# A minibinder for a Sphingopyxis isochorismatase-like protein

A protein surface built largely from loops poses a mixed chemical problem. Greasy side chains lie close to charges and exposed backbone, so a partner must cover the nonpolar parts without stranding polar groups away from water. The target here is an isochorismatase-like domain-containing protein from Sphingopyxis, and the binder is a helical miniprotein of 66 residues.

Target sequence: MSKAALIVIDVQRGMFAFPDQPPHDGEAVLSRIASLVARARETSTPLIFVQHDGGAGHPLEKPNEGWGVHPGTGYREGDAVVEKRNPDAFQNTDLQERLADLDVSTLVLTGMMTEYCVDTTCRRAFSLGYDVVLASDAHTTFSKPGLAGDMIVRHHNEILGNGFAKIETAADIEFKQYEALQ

Starting binder: MTEEERERERIEAMSTEEKIELYKALAKRLGIQEPFINWMVAIMESGKTSPEAFIERLISEVEKLQ

Computed backbone of the complex, before any changes:
Amino acid sequence: MSKAALIVIDVQRGMFAFPDQPPHDGEAVLSRIASLVARARETSTPLIFVQHDGGAGHPLEKPNEGWGVHPGTGYREGDAVVEKRNPDAFQNTDLQERLADLDVSTLVLTGMMTEYCVDTTCRRAFSLGYDVVLASDAHTTFSKPGLAGDMIVRHHNEILGNGFAKIETAADIEFKQYEALQ
Amino acid sequence: MTEEERERERIEAMSTEEKIELYKALAKRLGIQEPFINWMVAIMESGKTSPEAFIERLISEVEKLQ
């Protein structure tokens, strides 16, 4: 039977380590991700955390504290982790092999950053033939001068929802509804 | 005065803009990807996070390439 998987992209301690530059709506996004993670466990839905190594001198430098998956996600030691060094979670990783081993054809995407790793991975997953569901209120990014984080999130929900992914709120996601009949 | 103390004083004397440009140059040399460089720049531009430790960390890493 083909399955959905929940993918939590780059929600790491370092993303939240600077109070003067917090992720847009960061606490609420963490809470929604934790709710999705809990429901994925309850339904025996495959759950994969993606963990980015930002490199030397970066807040996500492996193996510094900031590299760790944020505990507010509901992450537990022993959960599946895919480590990456590129925005695309598939590039030079074993993500696709793991998804094939789990008979997964639908990805529910969450995490950070909306306009970088989430965007890239969403488009790549679509091109690889996955059905993609983007949790519209469970991804976020930082505000930039002249471009507020909420505007980035809304824009990407619109763009990615037109040809790449089904857009659903975290509350409306039901993992079993995405399972393909074989 | 040690070489390390001179370097720290030089960095501390820089304007925020100069520190940001030094950070960018070091980060690019180390192959750090542009989106993450931009995020660090935003943190430094906030004015509440001191950039000196990040710059010193990158200098140390560039020195390992020699």

All structures and binding outcomes here are computed, not measured. Each trial makes one or more replacements in the working design, the best binder up to that point, and is compared with it. The starting binder has no reliable modelled position on the target, so its contacts cannot be assigned.

## Helix 3 and the loop leading into it

In trial 1, E9A+W39M is predicted to be neutral for binding the target. The binder loses a charge in helix 1 and trades a broad indole in helix 3 for a slim, flexible chain. Neither version docks convincingly, and the working design stays as it is.

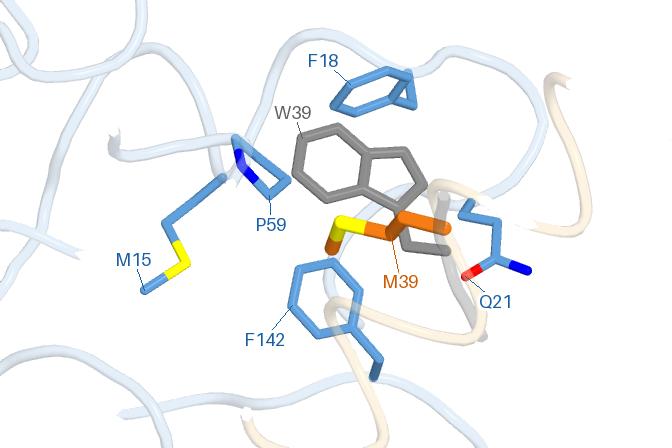
Binder W39M near target M15, F18, Q21, P59 and F142, with the old binder laid onto the new pose; in close-ups the old side chain is gray, the new one orange and the target's residues blue. Each close-up shows one of several predicted models, with close polar atoms joined by dashes; the discussion ignores those that don't recur across predictions.

Trial 2 examines I43L+R57K, and the predicted result is a loss relative to the working design. Both replacements are conservative: one moves a branch point in helix 3, and the other keeps a positive charge in helix 4 while giving up the guanidinium group. No dependable contacts explain the loss, and the pair is dropped.

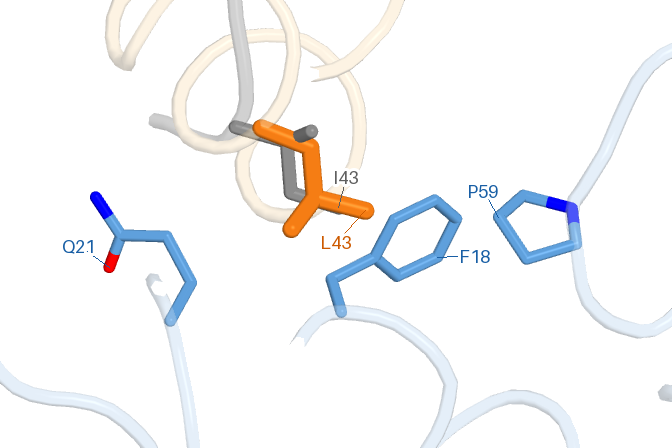
Binder I43L near target F18, Q21 and P59.

The binder of trial 3 carries Q33M+P35L and is expected to underperform the working design. A polar loop residue becomes nonpolar, and leucine displaces a rigid proline early in helix 3. The added hydrophobic surface brings no settled pose, and neither replacement is kept.

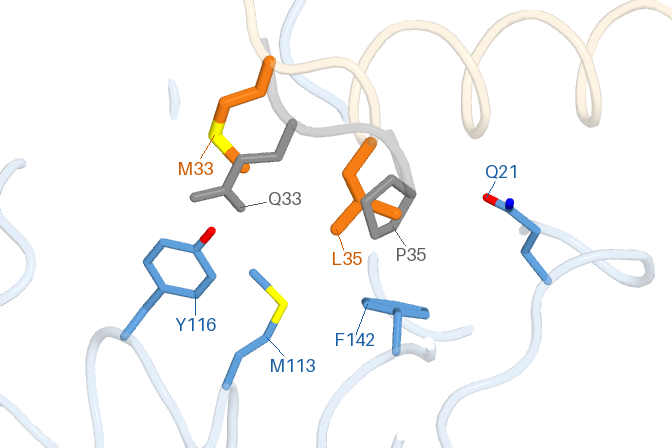
Binder P35L and Q33M near target Q21, M113, Y116 and F142, with the old binder laid onto the new pose.

Applied in trial 4, Y23Q+Q33L+F36Y+M40L is predicted to be detrimental to binding. Helix 2 loses an aromatic ring, the loop loses its amide, and helix 3 acquires a hydroxyl and a branched side chain. The pose is still uncertain, so the cause cannot be located, and the set is discarded.

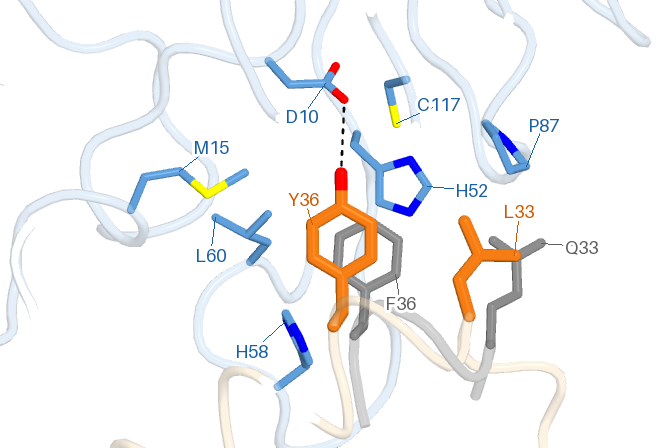
Binder F36Y and Q33L near target D10, M15, H52, H58, L60, P87 and C117.

## Helix 4 and position 36

For L58Y+E61Q in trial 5, the computed result is weaker binding than the working design. Both lie in the binder's helix 4, where they add a bulky phenol and remove a negative charge. There is no trustworthy interface to show which matters, and both are left behind.

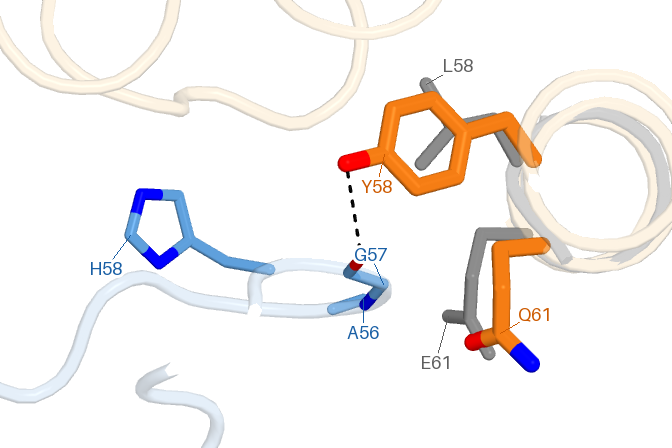
Binder L58Y and E61Q near target A56, G57 and H58.

Trial 6 carries F36G+S46V+F54Q+R57F, which falls below the working design in predicted binding. Helices 3 and 4 each lose a phenylalanine, while two polar positions turn hydrophobic. Glycine also tends to loosen a helix, though without a credible pose this is only a possible cause. The set is dropped.

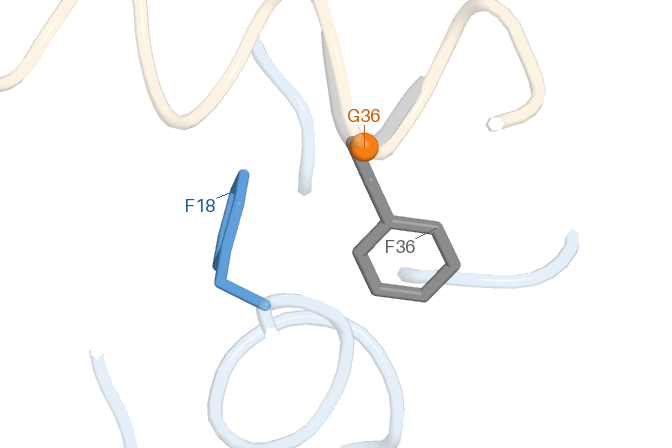
Binder F36G near target F18, with the old binder laid onto the new pose.

In trial 7, F36H+R57N+E61Y is predicted to harm binding. The ring at binder position 36 becomes smaller and more polar, and helix 4 gives up a charge of each sign. The placement on the target remains unresolved, and the working design is retained.

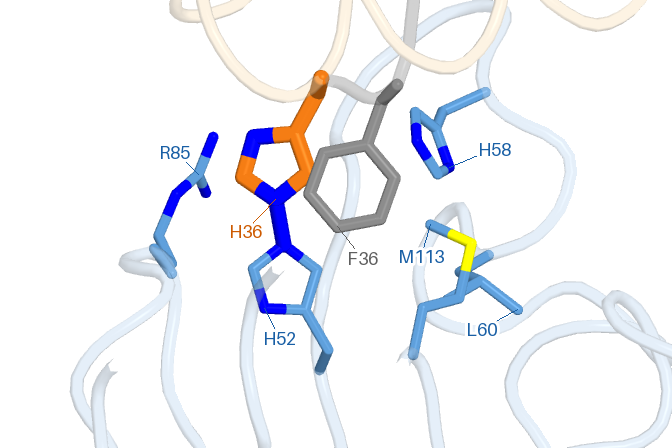
Binder F36H near target H52, H58, L60, R85 and M113.

Trial 8 tests I32V+F36M+R57K, and the modelled result is parity with the working design. The binder's loop residue 32 shrinks, position 36 stays nonpolar and position 57 stays positive. A tie between two binders that both dock uncertainly says little about what these positions tolerate, and nothing is carried forward.

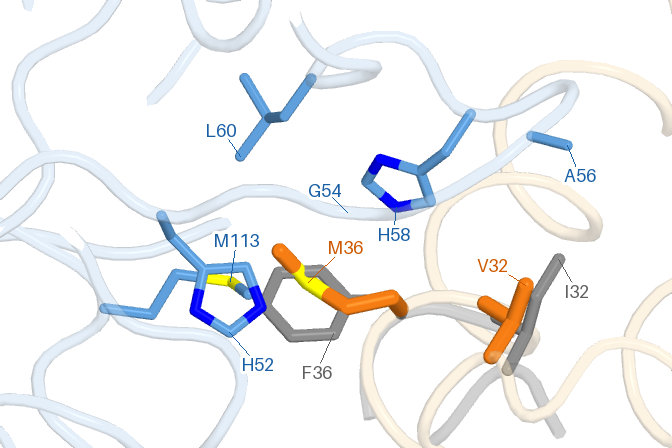
Binder F36M and I32V near target H52, G54, A56, H58, L60 and M113.

## Positions 54 and 39

With E45G+F54L, the binder of trial 9 is expected to roughly match the working design. Helix 3 loses an acidic side chain, and an aliphatic group takes the place of a ring in helix 4. No clear pose emerges, and the pair is not adopted.

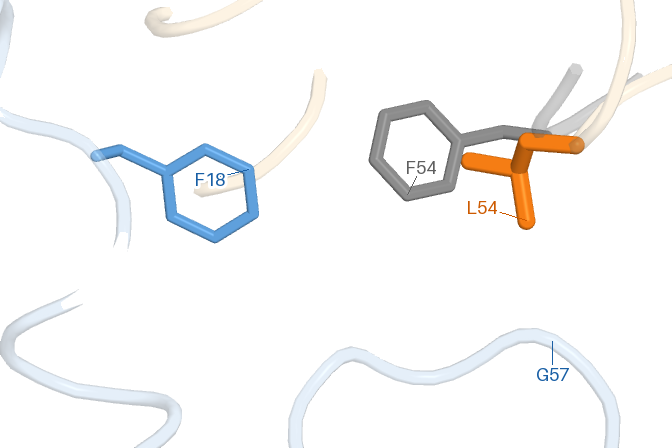
Binder F54L near target F18 and G57.

Applied alone in trial 10, W39M is predicted to be neutral for binding. As in trial 1, slimming this helix 3 side chain does not settle the binder on the target. The working design is still the starting sequence.

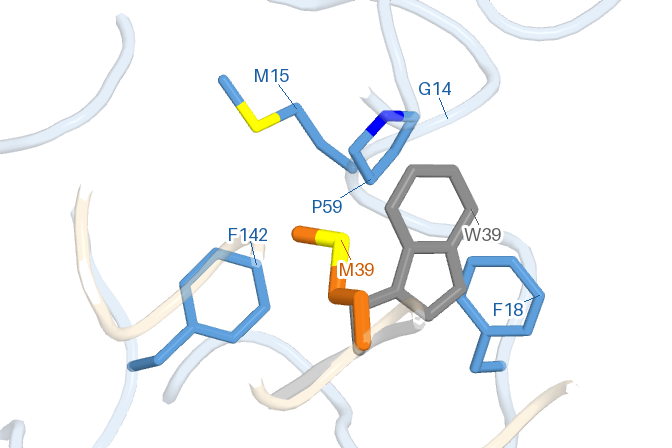
Binder W39M near target G14, M15, F18, P59 and F142, with the old binder laid onto the new pose.

Trial 11 examines E9A+W39M+F54Y, and the predicted result is a gain over the working design. A defined interface now appears. The binder's M39 lies against target F18, P59 and F142, nonpolar rings that suit a pliable methionine. Its Y54 rests on target G57, where the lack of a side chain leaves the backbone open to approach. Binder A9 makes no consistent contact.

Only F54Y separates this variant from trial 1, so tyrosine makes the difference in this background, although it may need the other replacements. Its hydroxyl shows no hydrogen bond to the target, leaving the reason unclear. All three replacements enter the working design.

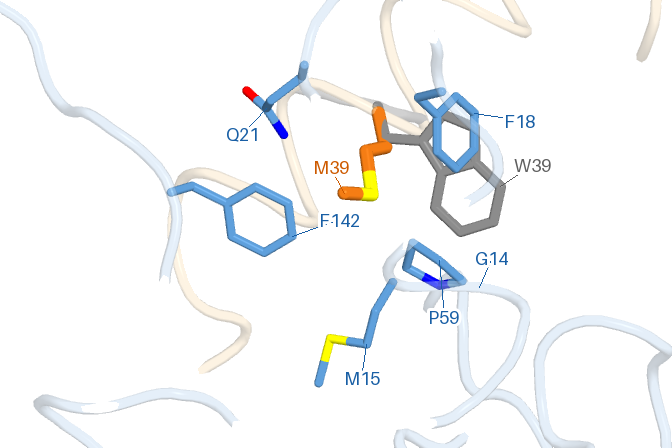
Binder W39M near target G14, M15, F18, Q21, P59 and F142, with the old binder laid onto the new pose.

## Around the target's A56–P59 loop

The binder of trial 12 carries F36L+R57L+L58F and is predicted to underperform the working design by a wide margin. Before the change, binder F36 nestles among target M15, H58, P59 and M113. Binder R57 touches target A56 and forms a salt bridge with target E61, while binder L58 also meets A56. Afterwards the pose can no longer be trusted.

Leucine may fill the space at position 36 less well, it cannot form the salt bridge at 57, and a ring may crowd position 58. Any of these could contribute, since none is tested alone. The set is rejected.

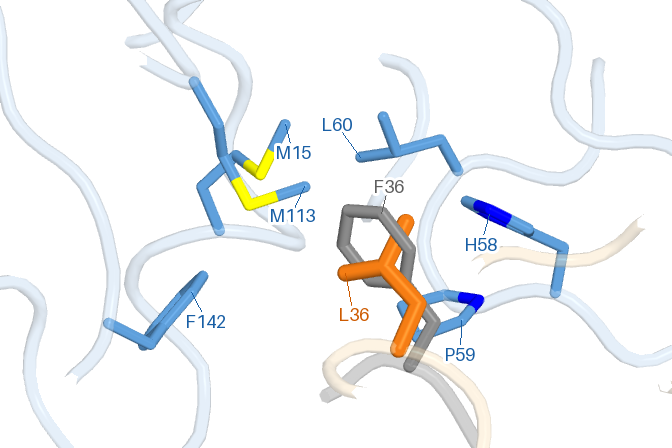
Binder F36L near target M15, H58, P59, L60, M113 and F142.

In trial 13, L58M is predicted to be beneficial for binding. Leucine reaches only target A56, whereas methionine covers both A56 and G57. An unbranched chain plausibly follows this stretch of small residues more closely, which would also fit the losing sets that put tyrosine or phenylalanine here.

The rest of the interface adjusts. Binder I32 gains contact with target G57 as binder M40 loses it, binder M39 shifts from target F18 to M15, and binder A42 meets F18. The backbone of binder P35 loses a hydrogen bond to target Q21. L58M is carried forward.

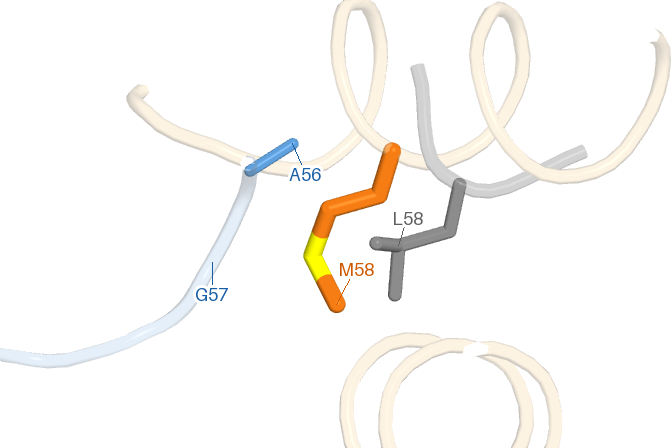
Binder L58M near target A56 and G57.

## The target's F18, F142 and neighbouring loop

For P35N+I43R in trial 14, the computed result is stronger binding than the working design. Binder P35 sits against target F142, which the asparagine only grazes. At position 43, arginine keeps isoleucine's contact with target F18 and adds a hydrogen bond to the backbone of target A17, as its long stem and polar tip allow.

Binder F36 now reaches target F142. Binder M39 moves from target M15 and P59 to F18 and Q21, and binder A42 leaves F18. The gain could come from the new hydrogen bond or from this repacking, and both replacements are kept.

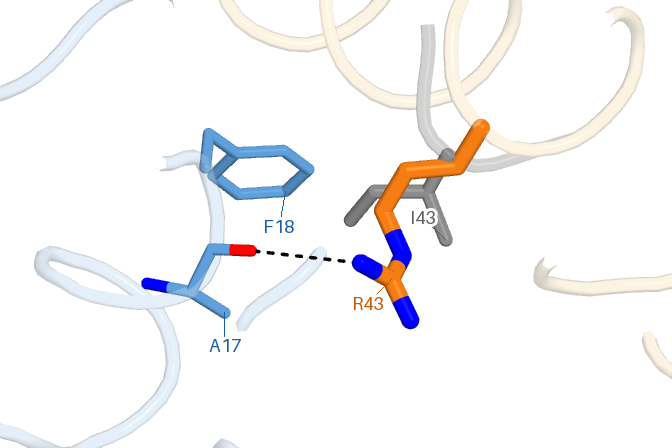
Binder I43R near target A17 and F18.

Trial 15 carries I32V+N35I+R43L+Y54R, which is expected to outperform the working design. Binder V32 stays against target H58 but loses isoleucine's reach to G57. Binder I35 restores a fuller nonpolar contact with target F142. Binder L43 remains on target F18 without the hydrogen bond to A17, so that bond appears dispensable here.

Binder R54 lies over target G57 as tyrosine did, and adds a hydrogen bond to the backbone of target H58 and a salt bridge with target E61. Arginine seems well matched to open backbone beside an acid. Elsewhere, binder L30 meets target A56, binder Q33 trades contact with target Y116 for a hydrogen bond to H58, and binder R57 bonds to the backbone of target K62.

All four replacements are kept, and none can be credited alone. Both V32 and L43 appeared earlier in sets that brought no gain, so their value may depend on context.

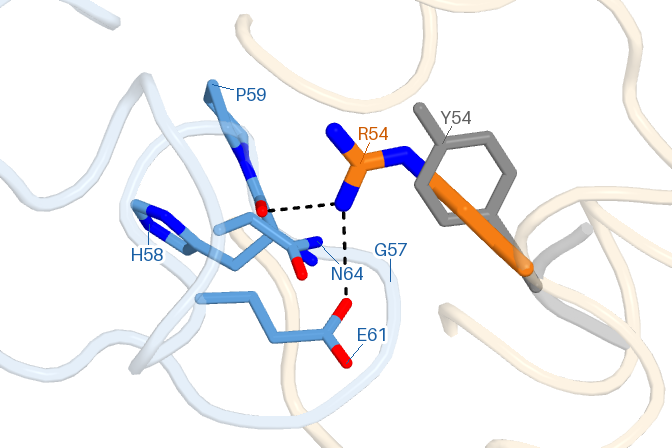
Binder Y54R near target G57, H58, P59, E61 and N64.

## What this target wants from a binder

The best design overall comes from trial 15 and differs from the start by E9A+I32V+P35I+W39M+I43L+F54R+L58M. It is predicted to bind far better than the starting binder, with a confidently modelled interface.

Final binder: MTEEERERARIEAMSTEEKIELYKALAKRLGVQEIFINMMVALMESGKTSPEARIERMISEVEKLQ

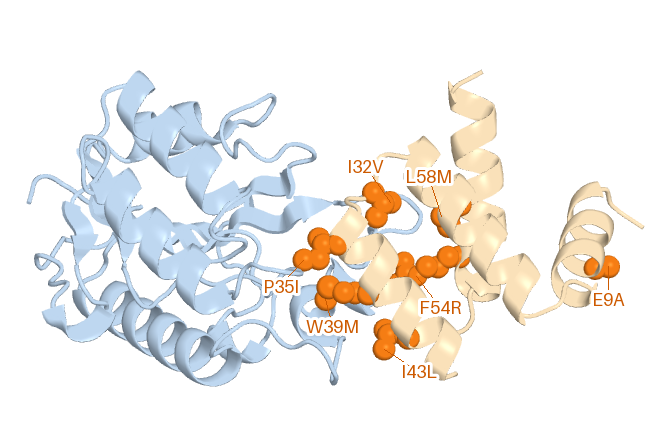
The whole final complex, with the target pale blue, the binder pale orange and the side chains that differ from the start as orange spheres.

The predictions favor a nonpolar face on the binder's helix 3. At its centre, F36 contacts target M15, H58, P59, M113 and F142. Around it, I35 covers target F142, the flexible M39 spans F18, Q21 and F142, and M40 meets F18 and P59. Position 43 suits a side chain with enough hydrocarbon to rest on target F18.

Along the target's loop from A56 to K62, the predictions favor close fit combined with polar bonds. Binder L30, M58 and E61 lie against target A56, and binder V32 against H58. Binder Y23 hydrogen-bonds to the backbone of target G57, and binder Q33 to H58. Arginines at binder positions 54 and 57 each pair with target E61 and bond to nearby backbone.

The changes to avoid are less certain, because every predicted loss involves several replacements. No set that replaces binder F36 or R57 improves predicted binding, and those with a nonpolar residue at 33, an aromatic ring at 58 or an uncharged residue at 61 all fare worse. The predictions favor keeping the central phenylalanine, a slender side chain at position 58, and positive charge facing the target's E61.